# Substitutions in a minibinder against a glycerol-3-phosphate responsive antiterminator

Target, the antiterminator from Eubacteriales (possibly one domain of it): MLKTAVESKAGVIFLLQADIFNLQQRVDTVVRAKKSVLIHLDFVDGLGRDNRAIDYIKEVIRPQGIISTRSSQIKYAREIGLFGIQRFFLLDSLSYETTVKTAHAAQPDMIEIMPGLMPGMIRRITAQLSVHVIAGGLVETKQEVMEILAAGALAVSTGKSELWEL

Starting minibinder, 89 residues: MSLNSDVTAFLPLVRLKKGPTERQIETAVVFLEMAIRGFENGEFYFYKNIGGNLYEFDASTDSLDEVREYLRENRDEEILIIIVEVEPQ

Computed backbone of the complex, before any changes:
Amino acid sequence: MLKTAVESKAGVIFLLQADIFNLQQRVDTVVRAKKSVLIHLDFVDGLGRDNRAIDYIKEVIRPQGIISTRSSQIKYAREIGLFGIQRFFLLDSLSYETTVKTAHAAQPDMIEIMPGLMPGMIRRITAQLSVHVIAGGLVETKQEVMEILAAGALAVSTGKSELWEL
Amino acid sequence: MSLNSDVTAFLPLVRLKKGPTERQIETAVVFLEMAIRGFENGEFYFYKNIGGNLYEFDASTDSLDEVREYLRENRDEEILIIIVEVEPQ
């Protein structure tokens, strides 16, 4: 998938799987293609969860930004100059109100909500938050993309490679 | 289900609803700067919603400063921005 993504029209790539042995190589693959990469910190096996891990990401790996579910990681990453996207799963019984409160506390650059095709929830969240909403997850068709954007999301992310060529 | 993917990617388009704040404009500009990387001759194409599901092309630019200015000047409009590879051939 990484090779397909860097060869596509997509300019911003989320790395959702890595480990401390291959992380630099995977980021370099994206950077050599002159594209932007964000690393999902929760999915880098062997990486610690403290600020030194984020320092390593900033100073050694040098992605454009990070994705995290953890407010403390978002706060610190932004403090040291990384673009921070906070991910929220709306299927884990968290209410919309918990998402709004948590995003207010963490002050991410953007939030990503999962699953992506929830127009009603997107409208509610964008009415309450000034932070841009990105919809991700099980987005598979052009029609679904347009429904998500019409609901107020800034952008759409997907693992469906056919959509990367829009 | 596509949950086994080791990668997701953004589509090369963004949409801003009416009335964006300055922070929202600046964050969108930063995101667009990231998104246009990898394009050889990328340009931002601006579309305005003209009713229902209809959009009309308004302008284009390759300049992030002009994107920022366009969004500031068009706050009362819903704006769709598509990144297009403008072909030298």

In the starting model, the binder's first strand and adjoining loop residues, D6 to L11, made backbone hydrogen bonds to two target segments, V12 to L16 and V156 to T158. The second strand lay against target L149 and L154, and the first helix crossed a surface including target F83, M110 and H132. Target residues are labelled as such below, and all others are the binder's.

All structures and binding effects here were predicted by computation, with no experimental measurements.

## 1. R37→K

The substitution R37→K was computed to be neutral, leaving the starting design as the current lead. At the end of the binder's first helix, arginine had rested against target K35 and Q64. Lysine kept the positive charge but only grazed those residues and their neighbors, suggesting that the arginine's packing contributed little.

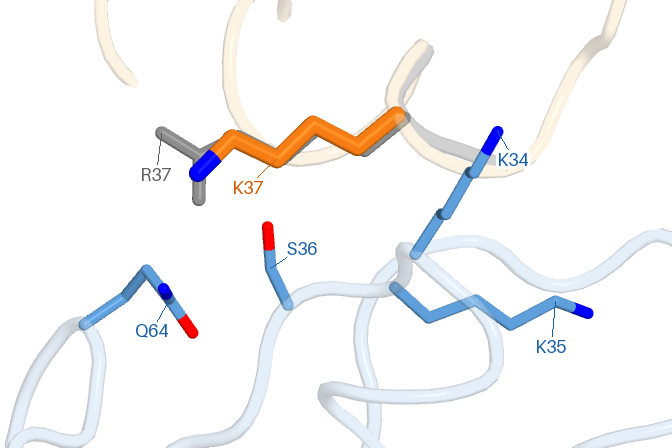
R37→K near target K34, K35, S36 and Q64, with the old side chain in gray, the new one in orange and target residues in blue. Only one of the repeated predictions is pictured each time, with dashes for its possible hydrogen bonds; only those that persist from model to model count as bonds in the text.

## 2. P12→Q

P12→Q was computed to be favorable and was carried forward. In the loop between the first two strands, proline had made only glancing contact with target K9 and L166. Glutamine packed against target K9 and hydrogen-bonded to the backbone of target L166, while binder L13 shifted from target L149 to target L166. The gain may have come from a longer, polar side chain reaching partners that proline could not, or from a less constrained loop.

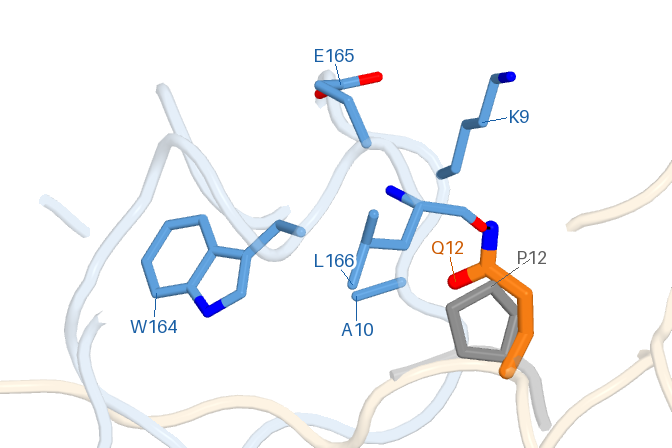
P12→Q with target K9, A10, W164, E165 and L166.

## 3. L11→W + V30→Q

Together, L11→W + V30→Q were computed to be unfavorable, and neither was kept. Just after the first strand, L11 had nestled among target V145, V156, L163 and W164. Tryptophan reached target L166 but lost target L163 and V156, including the backbone hydrogen bond to the latter. In the helix, Q30 still touched target F83, as valine had. A bulky ring disturbing the backbone pairing is a plausible cause, though the two substitutions were not separated.

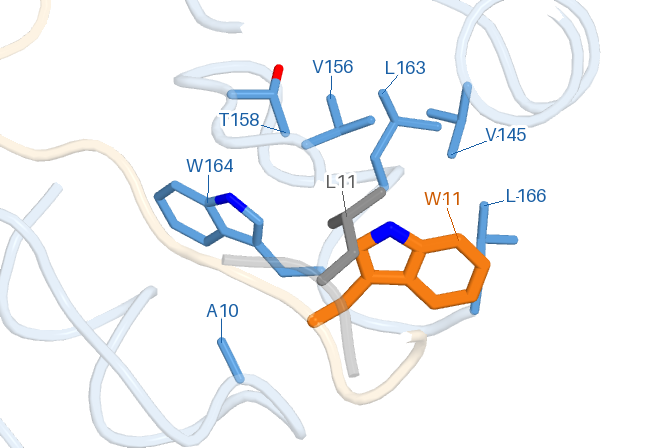
L11→W among target V145, V156, L163, W164 and L166.

## 4. T8→H + R37→S

For T8→H + R37→S, the computed effect was negligible, so the current lead stood. Histidine preserved the first strand's backbone hydrogen bond to target F14 and its contacts with target L16, T158 and G159, and added packing against target F14. Serine exchanged arginine's contact with target Q64 for hydrogen bonds to target S36 and the backbone of target K34. Elsewhere, L13 lost target L166. The new interactions brought no evident net benefit.

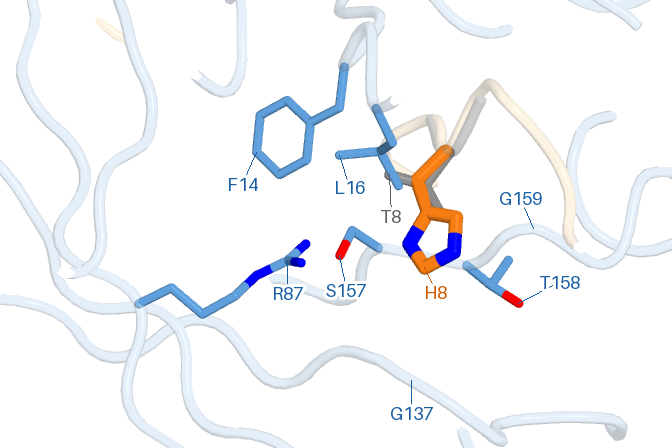
T8→H beside target F14, L16, R87, T158 and G159.

## 5. L13→R + R37→P

The pair L13→R + R37→P was computed to be strongly unfavorable and was discarded. On the second strand, leucine's contact with target L166 gave way to an arginine close to the like charge of target K142. P37 lost target Q64 and only brushed target K34. Either charge repulsion or a proline distorting the helix end could explain the drop. Loss of the target Q64 contact alone seems insufficient, since lysine and serine had also given up that packing.

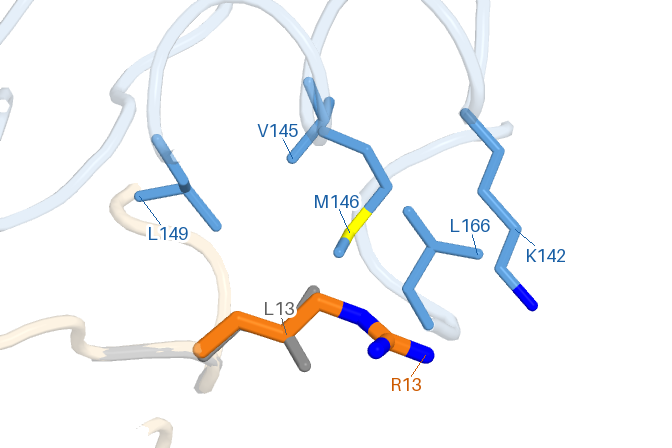
L13→R with target K142, V145, M146, L149 and L166.

## 6. N4→T + V30→R

N4→T + V30→R came out neutral in the computation and was not adopted. Near the binder's N-terminus, threonine lost asparagine's faint contact with target Q17. R30 stayed against target F83 and added a salt bridge to target D109. Meanwhile, F31 gained target F83 and I134, while F10 lost target F14, I134 and S157. These changes may have offset each other, or the salt bridge may simply have been worth little.

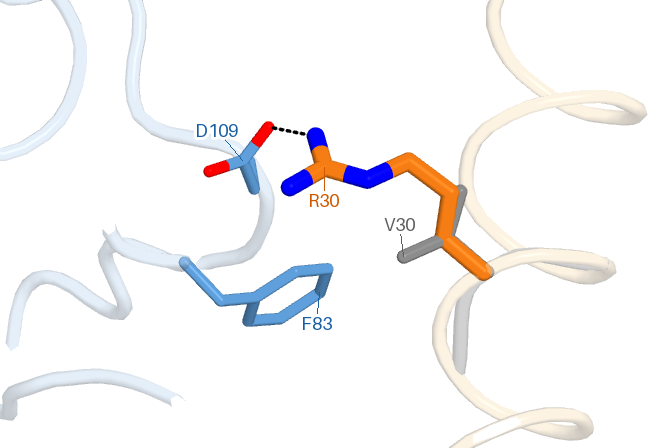
V30→R next to target F83 and D109.

## 7. F10→Y + L11→R

Combining F10→Y + L11→R was computed to be highly unfavorable, so the current lead was retained. F10 had occupied a largely hydrophobic pocket formed by target V12, F14, I85, I134, A155, V156 and S157. Tyrosine kept the backbone hydrogen bond to target V12 but packed only against that residue and target A155.

R11 hydrogen-bonded to the backbone of target E165 and L166, but lost the backbone bond to target V156 and the packing with target V145, V156 and L163. Both substitutions brought polar groups into nonpolar surroundings, a likely source of the penalty, although their individual shares are unknown.

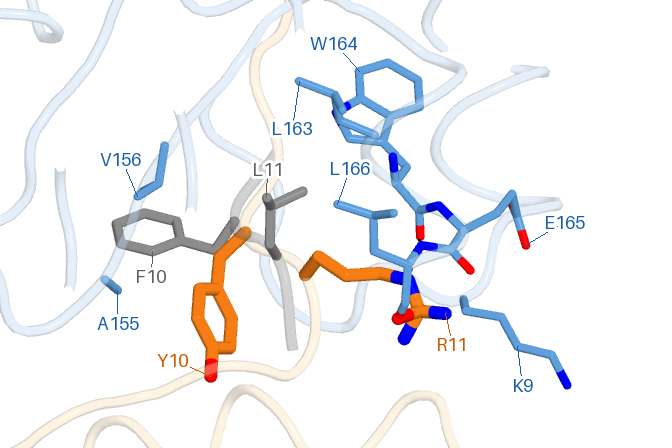
F10→Y + L11→R with target A155, V156 and L163 through L166.

## 8. Q12→P + L54→V

Q12→P + L54→V was computed to be unfavorable and was dropped. Restoring proline removed the packing against target K9 and the hydrogen bond to target L166, and L13 moved back to target L149. Position 54, on the fourth strand, had no consistent target contact with either side chain. The result mirrored trial 2, pointing to position 12, though an effect of V54 on the binder's fold cannot be excluded.

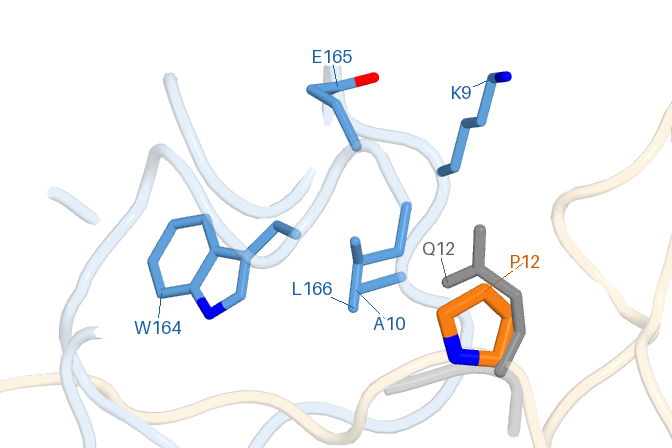
Q12→P near target K9, A10, W164, E165 and L166.

## 9. T8→D

The computed outcome for T8→D was essentially unchanged, and threonine stayed. Aspartate maintained the backbone pairing with target F14, formed a salt bridge with target R87 and hydrogen-bonded to the backbone of target G159. It also sat near the negative charge of target E112. That repulsion, along with the cost of stripping water from a carboxylate, may have cancelled the new attractions.

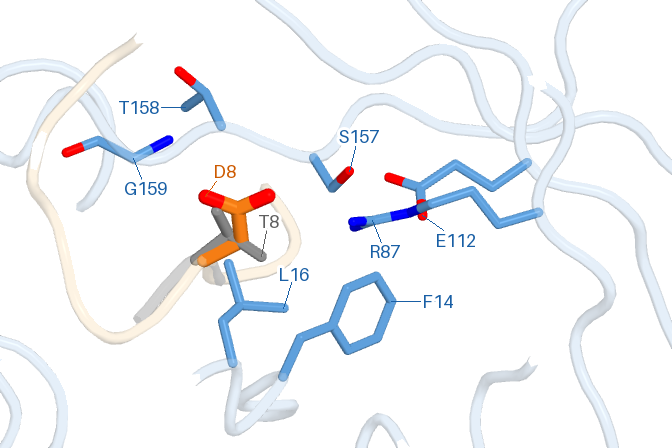
T8→D among target F14, L16, R87, E112, T158 and G159.

## 10. V30→L

V30→L was computed to be neutral and was not retained. Although larger than valine, leucine only skimmed target F83. Taken with the arginine in trial 6, this suggested a tolerant helix position, and made W11 the likelier culprit in trial 3.

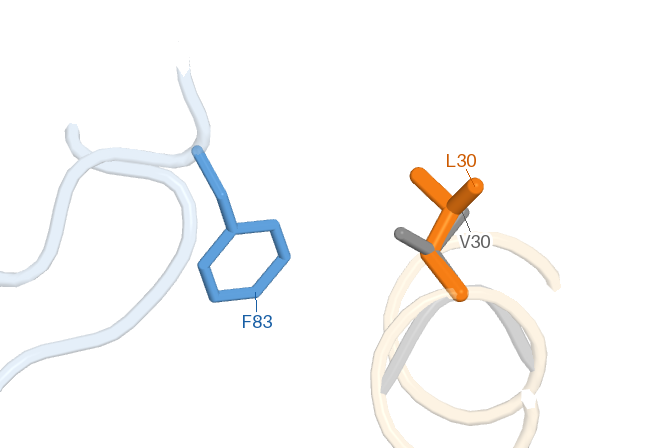
V30→L beside target F83.

## 11. L13→I + A35→L

With L13→I + A35→L, the change was computed to be favorable, and this variant became the current lead. I13 packed against target L149, where leucine had contacted target L166. In the helix, alanine had scarcely reached target G11 and V12, whereas L35 settled against target V12.

Nearby, A9 gained target I13, and Q12 gained target A10 and a hydrogen bond to the backbone of target G11. Packing was lost between L11 and target V156, and between T27 and target M110. Leucine may have filled spare hydrophobic space, and β-branched isoleucine generally suits a strand, but the credit belongs to the pair.

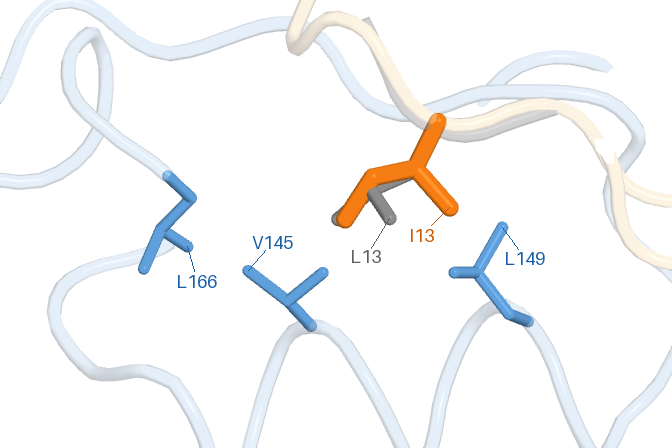
L13→I with target V145, L149 and L166.

## 12. R37→K

Tried on the new current lead, R37→K was again computed to be neutral, so arginine remained. Here it had packed against target K34, K35 and Q64 and hydrogen-bonded to target S36. Lysine touched these only lightly, implying that even this fuller set of interactions was dispensable.

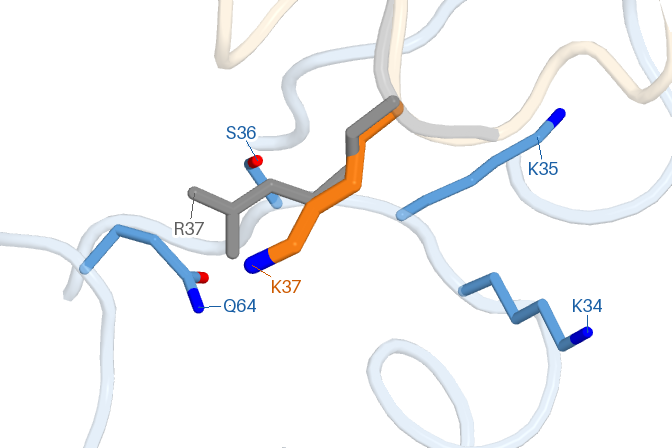
R37→K alongside target K34, K35, S36 and Q64.

## 13. L16→P

The substitution L16→P was computed to be unfavorable and was set aside. Leucine on the second strand had lain against target L154, which proline hardly reached. A new hydrogen bond from K17 to the backbone of target L129 did not make up the difference. Proline lacks an amide hydrogen and fits poorly in most strands, so backbone strain may have compounded the lost packing.

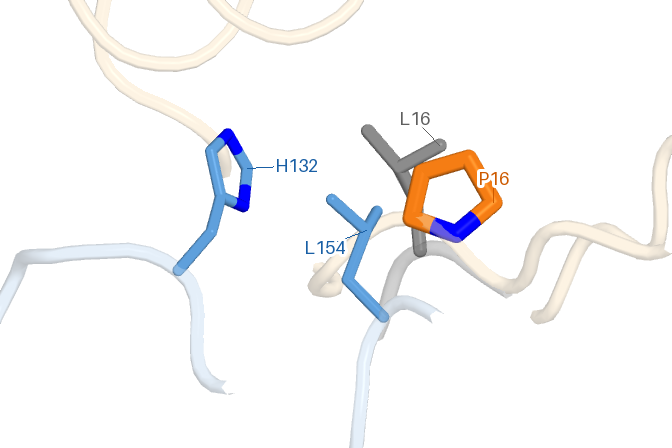
L16→P near target H132 and L154.

## 14. F31→L

No appreciable change was computed for F31→L, and the current lead kept phenylalanine. Leucine held on to target M110 and exchanged target A155 for target L154. One helical turn away, T27 gained target M110 but lost target F83 and D109. This patch apparently accepted a hydrophobic side chain without requiring an aromatic ring.

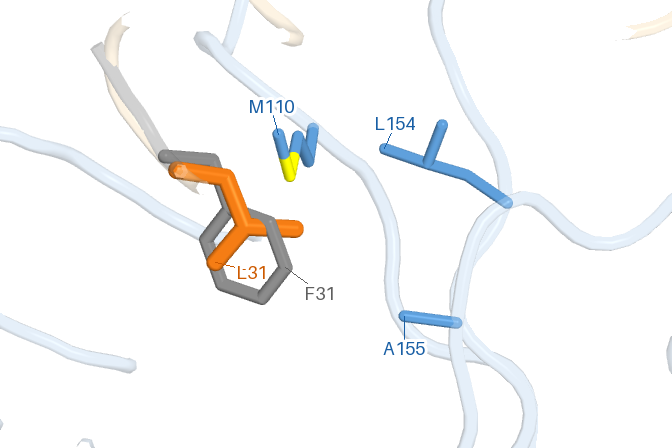
F31→L with target M110, L154 and A155.

## 15. I82→K

I82→K was computed to make little difference and was not carried forward. Isoleucine on the fifth strand had no persistent target contact, and lysine merely grazed target L166. Added packing elsewhere, such as R15 against target A150, brought no overall gain. The position seemed peripheral to the interface.

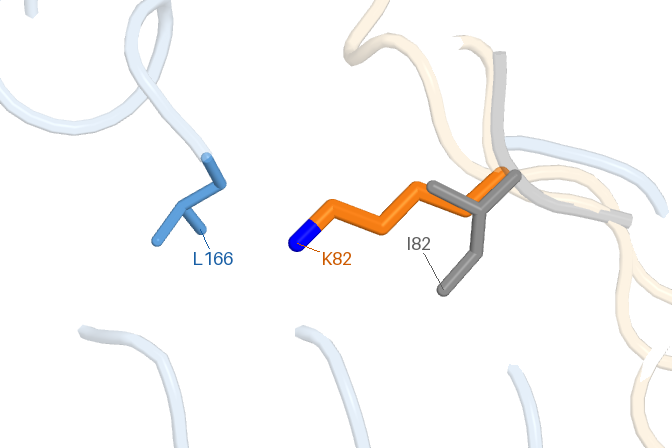
I82→K near target L166.

## 16. S2→F + V7→L

The computed effect of S2→F + V7→L was neutral, leaving the current lead in place. Position 2 made no lasting target contact before or after. On the first strand, L7 kept valine's partners, target L2 and W164, and added target M1 and A5. Other contacts shifted both ways: D6 gained a backbone hydrogen bond with target Q17, while A9 lost target I13 and F10 lost target I85. Gains at one end of the strand may have been balanced by losses at the other.

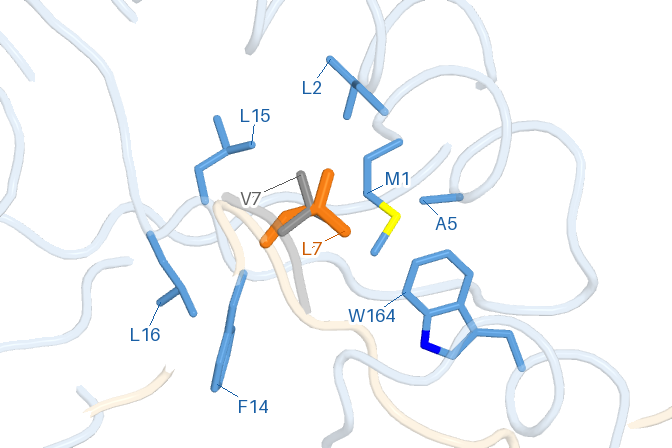
V7→L among target M1, L2, A5 and W164.

## 17. N53→Q

N53→Q was computed to be neither favorable nor unfavorable, and asparagine was kept. Both amides made only marginal contact with target A150 from a binder loop, so the extra methylene appeared to reach nothing useful.

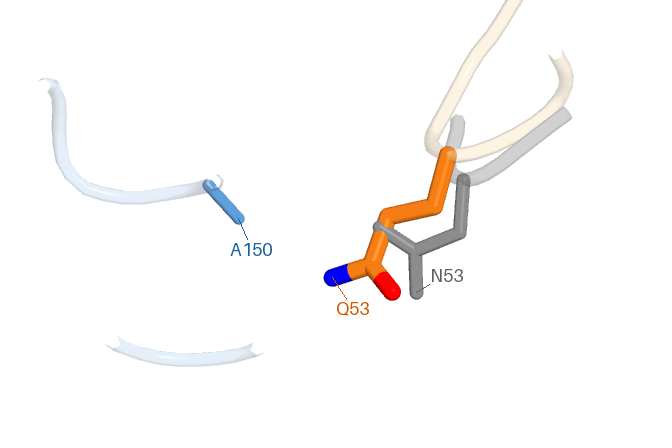
N53→Q beside target A150.

## 18. M34→I

On its own, M34→I was computed to be strongly unfavorable, and methionine was retained. M34 had extended from the helix to target S36, Q64 and F83. Isoleucine kept the latter two and the hydrogen bond from its backbone to target S36, but no longer packed against that serine.

Along the helix, T27 lost target F83 and R23 lost its hydrogen bond to the backbone of target P108, while F31 gained target F83 and L154. Replacing a flexible, unbranched chain with a β-branched one may have changed how the helix sat, though these modest contact changes do not fully explain so large a penalty.

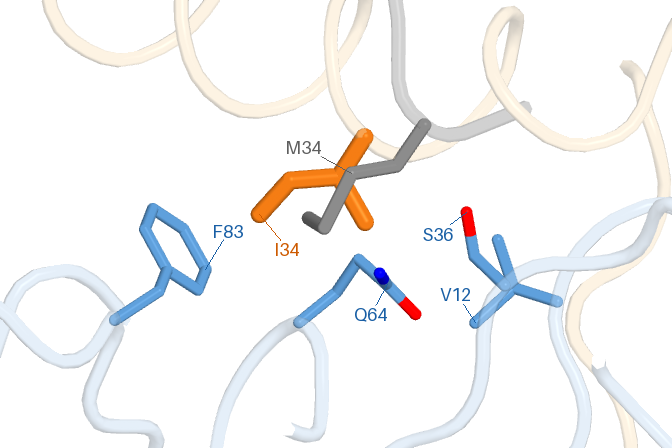
M34→I with target V12, S36, Q64 and F83.

## The final design

The best design was the one from trial 11, carrying P12→Q + L13→I + A35→L. It was computed to be far more favorable than the start, and its interface was predicted with confidence.

Final sequence: MSLNSDVTAFLQIVRLKKGPTERQIETAVVFLEMLIRGFENGEFYFYKNIGGNLYEFDASTDSLDEVREYLRENRDEEILIIIVEVEPQ

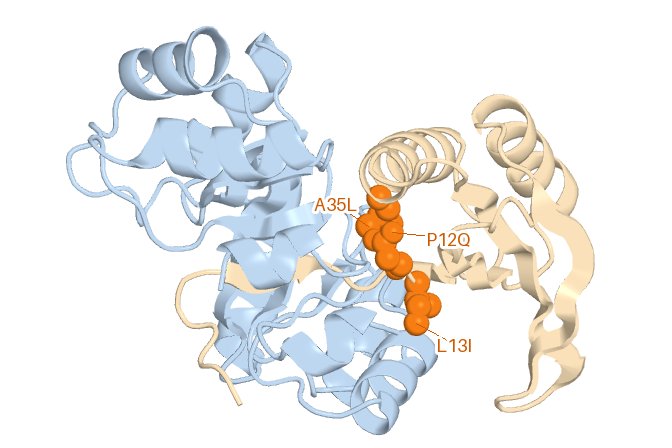
The final complex, with the target in pale blue, the binder in pale orange and the side chains that differ from the start as orange spheres.

## What this target wants from a binder

The predictions favor an extended segment at binder positions 6 to 11 whose backbone pairs with both target segments. Within it, they favor phenylalanine at 10 in the hydrophobic pocket and leucine at 11 against target V145, L163 and W164. Glutamine is preferred over proline at 12, followed by nonpolar side chains at 13 and 16 to cover target L149 and L154.

On the helix, the models favor methionine at 34 and accept phenylalanine or leucine at 31. Leucine at 35, against target V12, was favorable together with isoleucine at 13. Positions 7, 8, 30 and 37 each tolerated some change, but variants with extra packing, hydrogen bonds or salt bridges there gave no predicted improvement.

The predictions argue most directly against proline at 12 or 16 and isoleucine at 34. On the weaker evidence of paired substitutions, they also discourage tyrosine at 10, tryptophan or arginine at 11, proline at 37, and a positive charge at 13 beside target K142.